# Editing a minibinder against the AbiEi antitoxin

The target was the AbiEi antitoxin, a transcriptional regulator of a type IV toxin-antitoxin system from Pseudomonadota.

Target sequence: MRSIPQAILERSQSQGEGGVLAPKEFLHLGSRAAVDQAFCRLAKAGQLMRIARGIYVAPVRDKDQARAPSAESLVKSIAAQGKQCISLDGAQAAKSMGLTRAASSKEVYLTTGRSKRLVVGSRTIYFQHAPYWLFSLGATPAGDALRAMAWVGEDQAENSAQKLRRHLAKVDWESLGSVRASLPSWMATALGRAAVLNELR

Starting binder: GIAEEFKNPEMRRIAEQFEDKLYDDDADDDEDDEEEYRRIRNEMLSLLKRLERLADDEDERRLVRRLRRQFIWEYEQ

Predicted structure:
Amino acid sequence: MRSIPQAILERSQSQGEGGVLAPKEFLHLGSRAAVDQAFCRLAKAGQLMRIARGIYVAPVRDKDQARAPSAESLVKSIAAQGKQCISLDGAQAAKSMGLTRAASSKEVYLTTGRSKRLVVGSRTIYFQHAPYWLFSLGATPAGDALRAMAWVGEDQAENSAQKLRRHLAKVDWESLGSVRASLPSWMATALGRAAVLNELR
Amino acid sequence: GIAEEFKNPEMRRIAEQFEDKLYDDDADDDEDDEEEYRRIRNEMLSLLKRLERLADDEDERRLVRRLRRQFIWEYEQ
């Protein structure tokens, strides 16, 4: 019969880098108090890191060094466990597509799950709840364009749509147009107007 | 976060309060008090309105619009 701490560590080891653990996963082994105490002791011993309330991760060990898991590994783990869509926000895509010159925030992700903030070592990673239509085209150039346009916002809608029309390959522009009915009115309007101009050419 | 991008210290402090409420583990963990949920939502809306009144140039207005978008996504969809 395994102890609660041993069960936690075995699960941690089986998950690899970025695997997240929550006390609620172990309540079949003991009371909430006993499970919480086990997590607290493992965190004090340096065998786990508490990254948010009720969320723990194991440090990545490399010889005598320990480091925090990468943001990418955490995002993969959280998406898989929670059956949620997670994507980088639109800031970097907006910059790369010429919609803005502003500095990007690389530590902000959009999620269909709850908004939360993870403290991972010296870094903070933000997950912002976002409506499903922002994920409807997935991790494609059209999906990136959608999130980029949303990031830049309504006050730039017409300019953004025209830049996207020129930037995107035909297939990606058509994909963006295919979901227009599910988008906010300001976005659908801007994309529709840009499509009419393209047809006249 | 967005709060760090405000140069005006008063606006930054208000934006930090907004973001602390948005990402608060206690507010996310357990929806067992509908009154508490509405109170937090109203407090965040009040913080946004204060920021909108304080915004004095277009850069500040853009930052405030980004915070309002976060609020809309969290509470209106």

All structures and binding outcomes here were computed rather than measured.

## Helix 3 and the target's S115

In step 1, the binder with E74F was predicted to underperform the starting design. E74, in helix 3, had hydrogen-bonded to the target's S115, whereas phenylalanine could only rest against it. Salt bridges changed elsewhere too, but the result suggested that this serine preferred a hydrogen-bond acceptor.

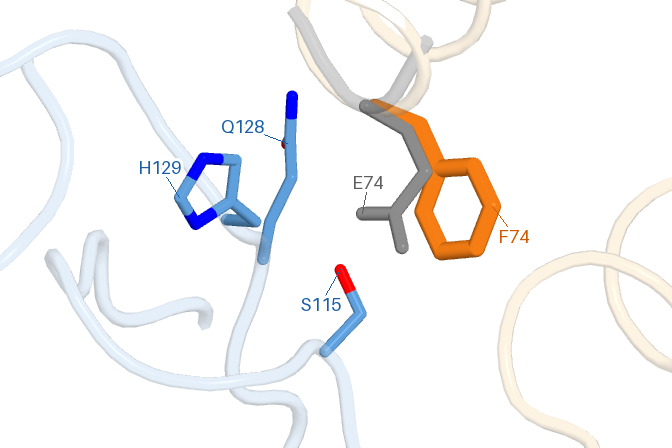
E74F beside the target's S115, Q128 and H129, with the old side chain gray, the new one orange and target residues blue. In every panel, a dashed line is a polar contact in that particular model; the text goes by what most predictions agree on, which may be fewer bonds.

When the binder took on A27Y, D28N, R65K and E74R in step 2, its predicted engagement was impaired. K65 kept the salt bridge to the target's D155, and N28 gained a hydrogen bond to the target's S115 backbone. However, R74 only grazed that serine, Y27 found no lasting partner, and the binder's D25 let go of the target's R53.

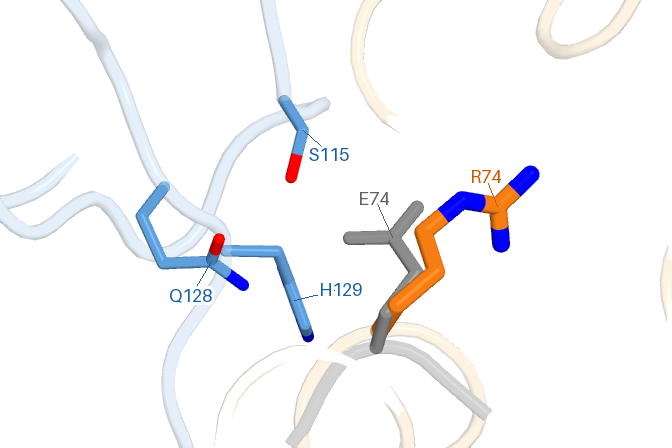
E74R near the target's S115, Q128 and H129.

Given A27Y, E58I, R62L and E74R in step 3, predicted binding dropped. I58 removed a negative charge near the target's D155, but neither it nor L62 made steady contact. The hydrogen bond at 74 and D25's hold on the target's R53 vanished again, so the edits shared with step 2 were plausible culprits.

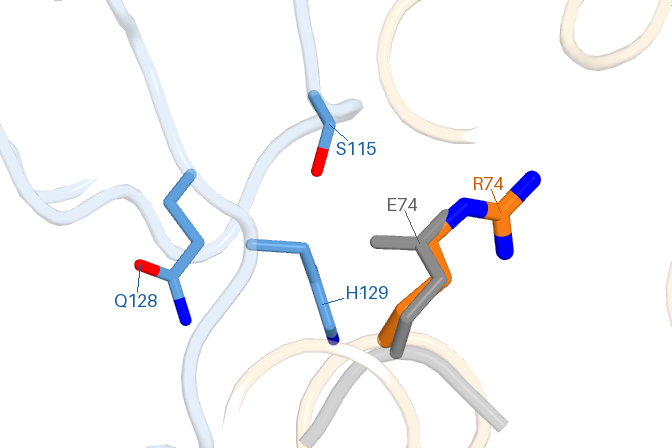
E74R with the target's S115, Q128 and H129.

## The loop after helix 1

The short version for step 4, with Y23K, D26E, E58D and R66K: likely far worse binding. No reliable bound arrangement emerged. The binder's Y23 had nestled against the target's S115, K116, R117 and Y126, and lysine probably suited that positively charged patch poorly, though the other edits could have contributed.

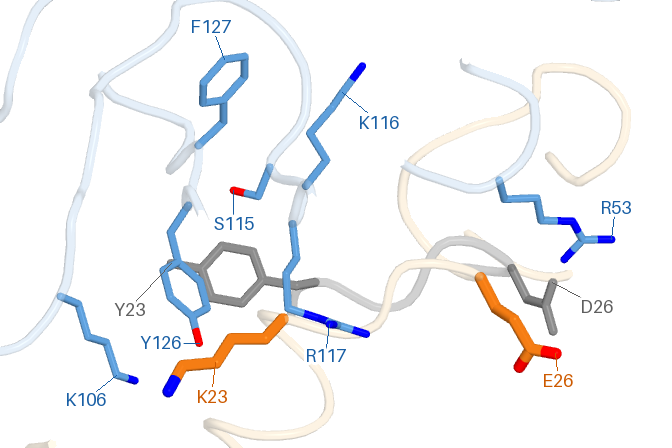
Y23K and D26E with the target's R53, K116, R117 and Y126.

Introduced alone in step 5, Y23E gave a predicted affinity that was severely compromised. Again the binder could not be placed with confidence. Since a negative charge also fared badly, the patch apparently needed a bulky, largely nonpolar side chain.

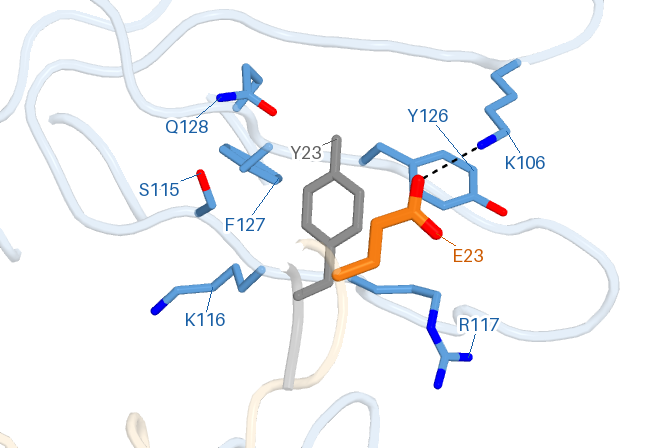
Y23E beside the target's K116, R117 and Y126.

In step 6, the binder with L22V, Y23Q, D28F and R66H was predicted to fall far short of the best design so far, still the original. Q23 reached only the target's R117 and Y126, and the binder shifted, losing links to the target's R53 and R114. H66 still lay against the target's W151, while V22 and F28 offered little. Losing the ring at 23 seemed the likeliest cause.

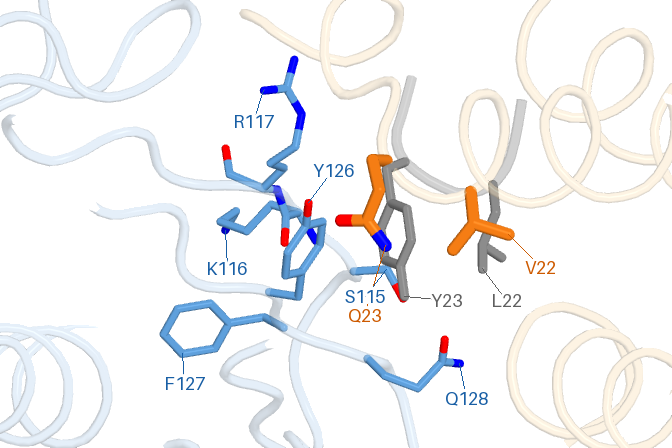
Y23Q and L22V near the target's S115, R117 and Y126.

Once the binder took on Y23F, D24P, D25N and D28E in step 7, its predicted engagement was enhanced, and all four edits were carried forward. F23 kept tyrosine's contacts and added the target's F127 and Q128. The backbones of F23 and P24 hydrogen-bonded to the target's R117.

N25 bonded to the backbone at the target's I51, R53 and R117, and E28, where aspartate had been idle, formed a salt bridge with the target's R32. Proline may have stiffened the loop in a useful shape, but no edit could be credited individually.

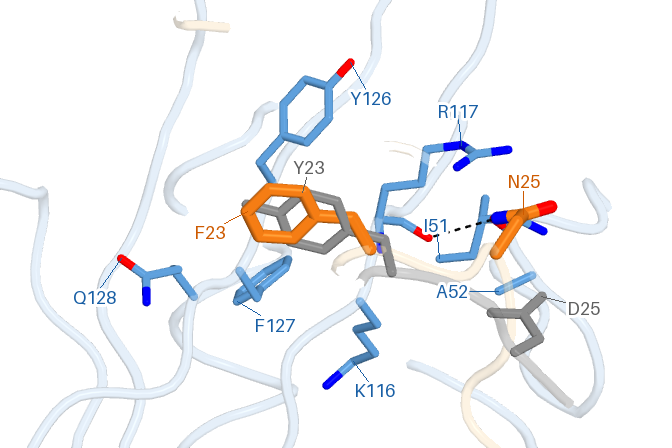
Y23F and D25N among the target's I51, A52, R117, Y126 and F127.

## The N-terminus and the S115 patch

Given E4D in step 8, predicted binding stayed level with the step 7 design, which was retained. The shorter acid, near the binder's N-terminus, still formed the salt bridge to the target's K106.

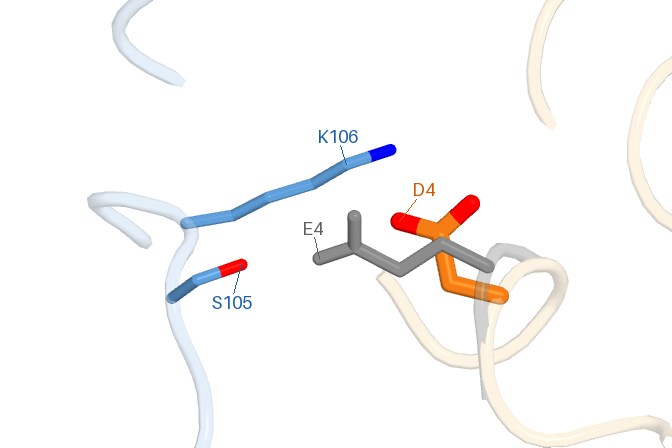
E4D beside the target's S105 and K106.

The short version for step 9, E74D: likely no change. Aspartate kept the hydrogen bond to the target's S115, which fitted the idea that an acceptor mattered more here than side-chain length.

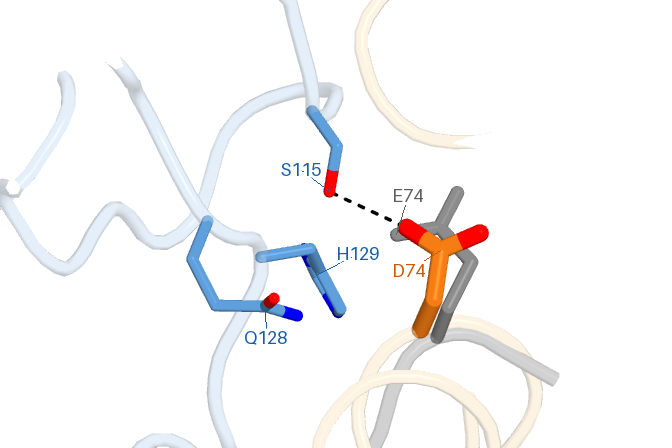
E74D near the target's S115, Q128 and H129.

Introduced together in step 10, E4L, F23M, R66H and E74D gave a predicted affinity that was conserved. L4 gave up the salt bridge to the target's K106, suggesting it was dispensable, while H66 and D74 kept their partners. M23 still lay against the target's K116, Y126 and F127, so in this remodelled loop a flexible hydrophobic residue could apparently replace the ring.

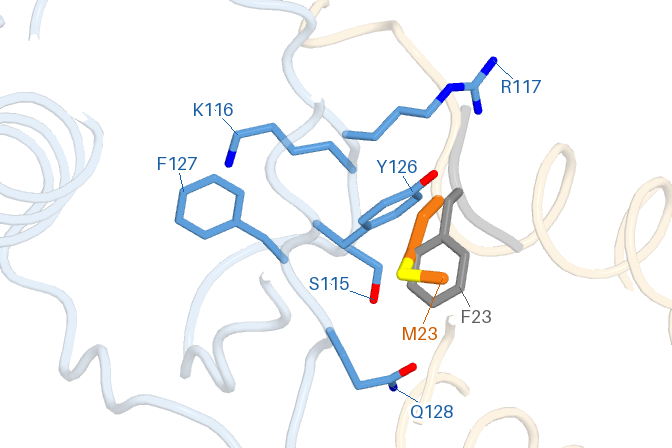
F23M against the target's K116, Y126 and F127.

## The central loop and the W151 patch

In step 11, the binder with N25M was predicted to match the best design so far. Methionine lost asparagine's hydrogen bonds to the target's I51 and R117 but kept the backbone pairing with its R53. New packing against the target's V119 may have compensated.

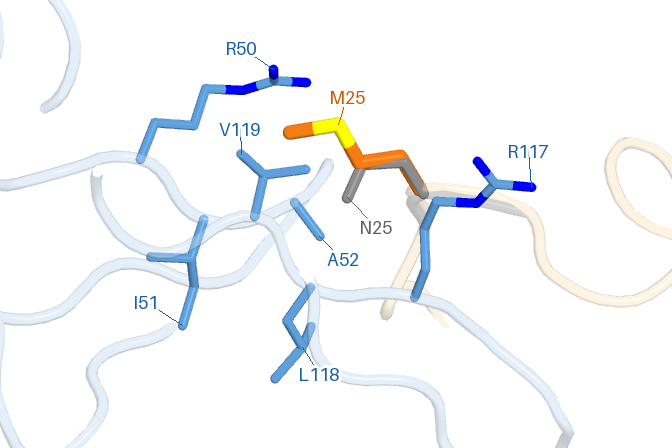
N25M among the target's I51, A52, R117 and V119.

When the binder took on P24W, D26E, R69Y and W73G in step 12, its predicted engagement was badly impaired. W73 in helix 3 had covered the target's L110, A130, P131, L134 and A150, a nonpolar surface that glycine could not fill. Y69 lost arginine's hydrogen bonds. The binder also shifted: W24 lost the backbone bond to the target's R117, and E26 paired with the target's R114 instead of R53. Either region could have driven the decline.

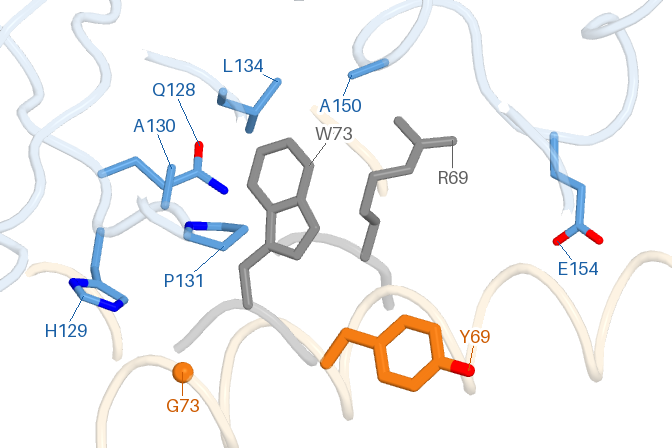
W73G and R69Y near the target's A130, P131, L134 and A150.

Given R69Q alone in step 13, predicted binding held steady, although the hydrogen bonds to the target's A150 and W151 backbone disappeared. Those bonds therefore seemed expendable, and their loss probably did not explain step 12.

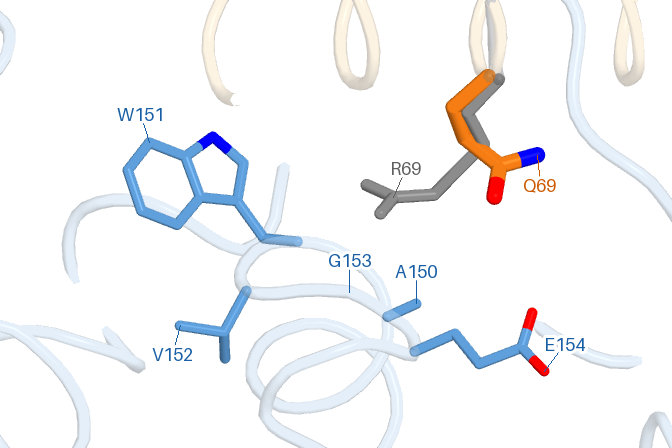
R69Q beside the target's A150 and W151.

The short version for step 14, with D20H, P24G, D26N and E58D: likely worse binding. H20 traded a salt bridge to the target's R117 for a hydrogen bond, G24 lost its backbone bond to that residue, and N26 lost the salt bridge to the target's R53. D58 made no stable contact. A floppier, less acidic loop plausibly fitted these arginines less well.

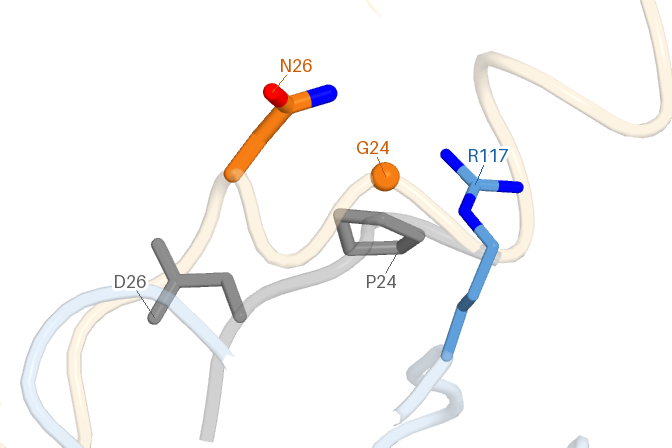
D26N and P24G with the target's R117, the old binder overlaid on the new pose.

Introduced in step 15, E28Q gave an essentially unchanged predicted affinity. Glutamine gave up the salt bridge to the target's R32 and settled against the target's R114 instead, so that charge pair appeared optional.

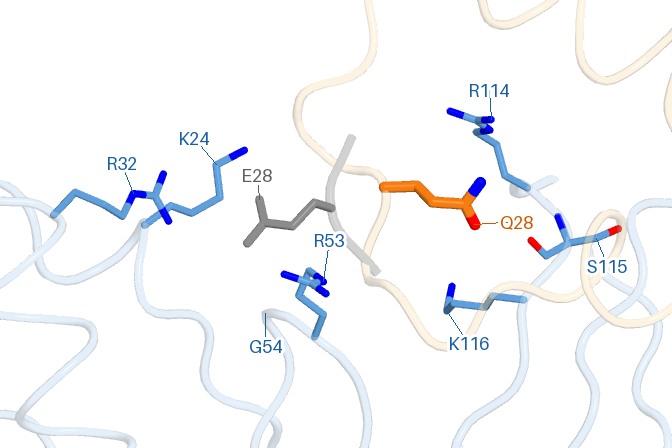
E28Q among the target's R32, R53, G54 and R114.

## Around the target's Y126 and R53

In step 16, the binder with G1M was predicted to outbind the best design so far, and the edit was kept. The terminal glycine had only brushed the target's K106, whereas methionine packed against the target's Y126, which the binder's F23 also touched. This extra nonpolar contact apparently outweighed losing the salt bridge from the binder's D20 to the target's R117.

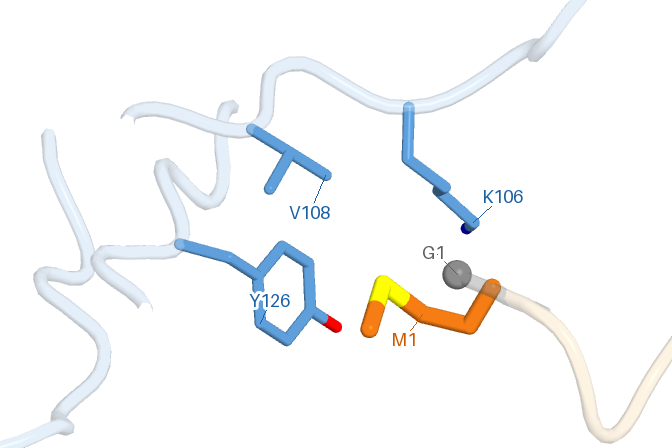
G1M near the target's K106, V108 and Y126.

When that design took on N25D, E28K, R66K and E74M in step 17, its predicted engagement weakened. D25 kept the backbone pairing with the target's R53 but lost asparagine's other hydrogen bonds, without the extra packing seen in step 11. K28 lost its contacts with the target's R32, R53 and G54, perhaps through charge repulsion. M74 no longer hydrogen-bonded to the target's S115, while K66 stayed on the target's W151. The blame could not be pinned on one edit.

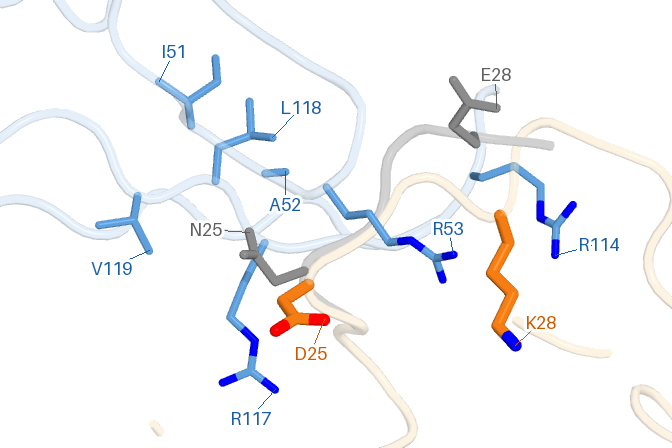
N25D and E28K near the target's I51, R53, R114 and R117.

## The whole interface

The best design overall came from step 16 and carried G1M, Y23F, D24P, D25N and D28E. It was predicted to bind far better than the start, with a confidently modelled interface.

Final binder: MIAEEFKNPEMRRIAEQFEDKLFPNDAEDDEDDEEEYRRIRNEMLSLLKRLERLADDEDERRLVRRLRRQFIWEYEQ

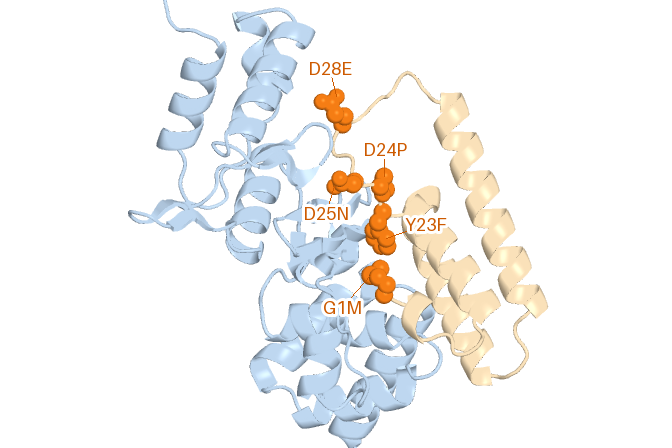
The final complex, with the target pale blue, the binder pale orange and side chains that differ from the start as orange spheres.

The predictions favored nonpolar contact around the target's Y126, from phenylalanine or methionine at binder position 23 and methionine at position 1. They also favored a loop whose backbone paired with the target's R117 and R53, with proline at 24, asparagine or methionine at 25, and aspartate at 26. In helix 3, they favored an acid at 74 for the target's S115 and tryptophan at 73 for the surface around the target's P131. Positions 24, 26 and 73 were only edited alongside others, so those preferences were less certain.

Binder positions 4, 28 and 69 tolerated losing their salt bridges or side-chain hydrogen bonds. The predictions argued against charged or amide side chains at 23, nonpolar or basic ones at 74 and, more tentatively, glycine at 24 or 73 and lysine at 28.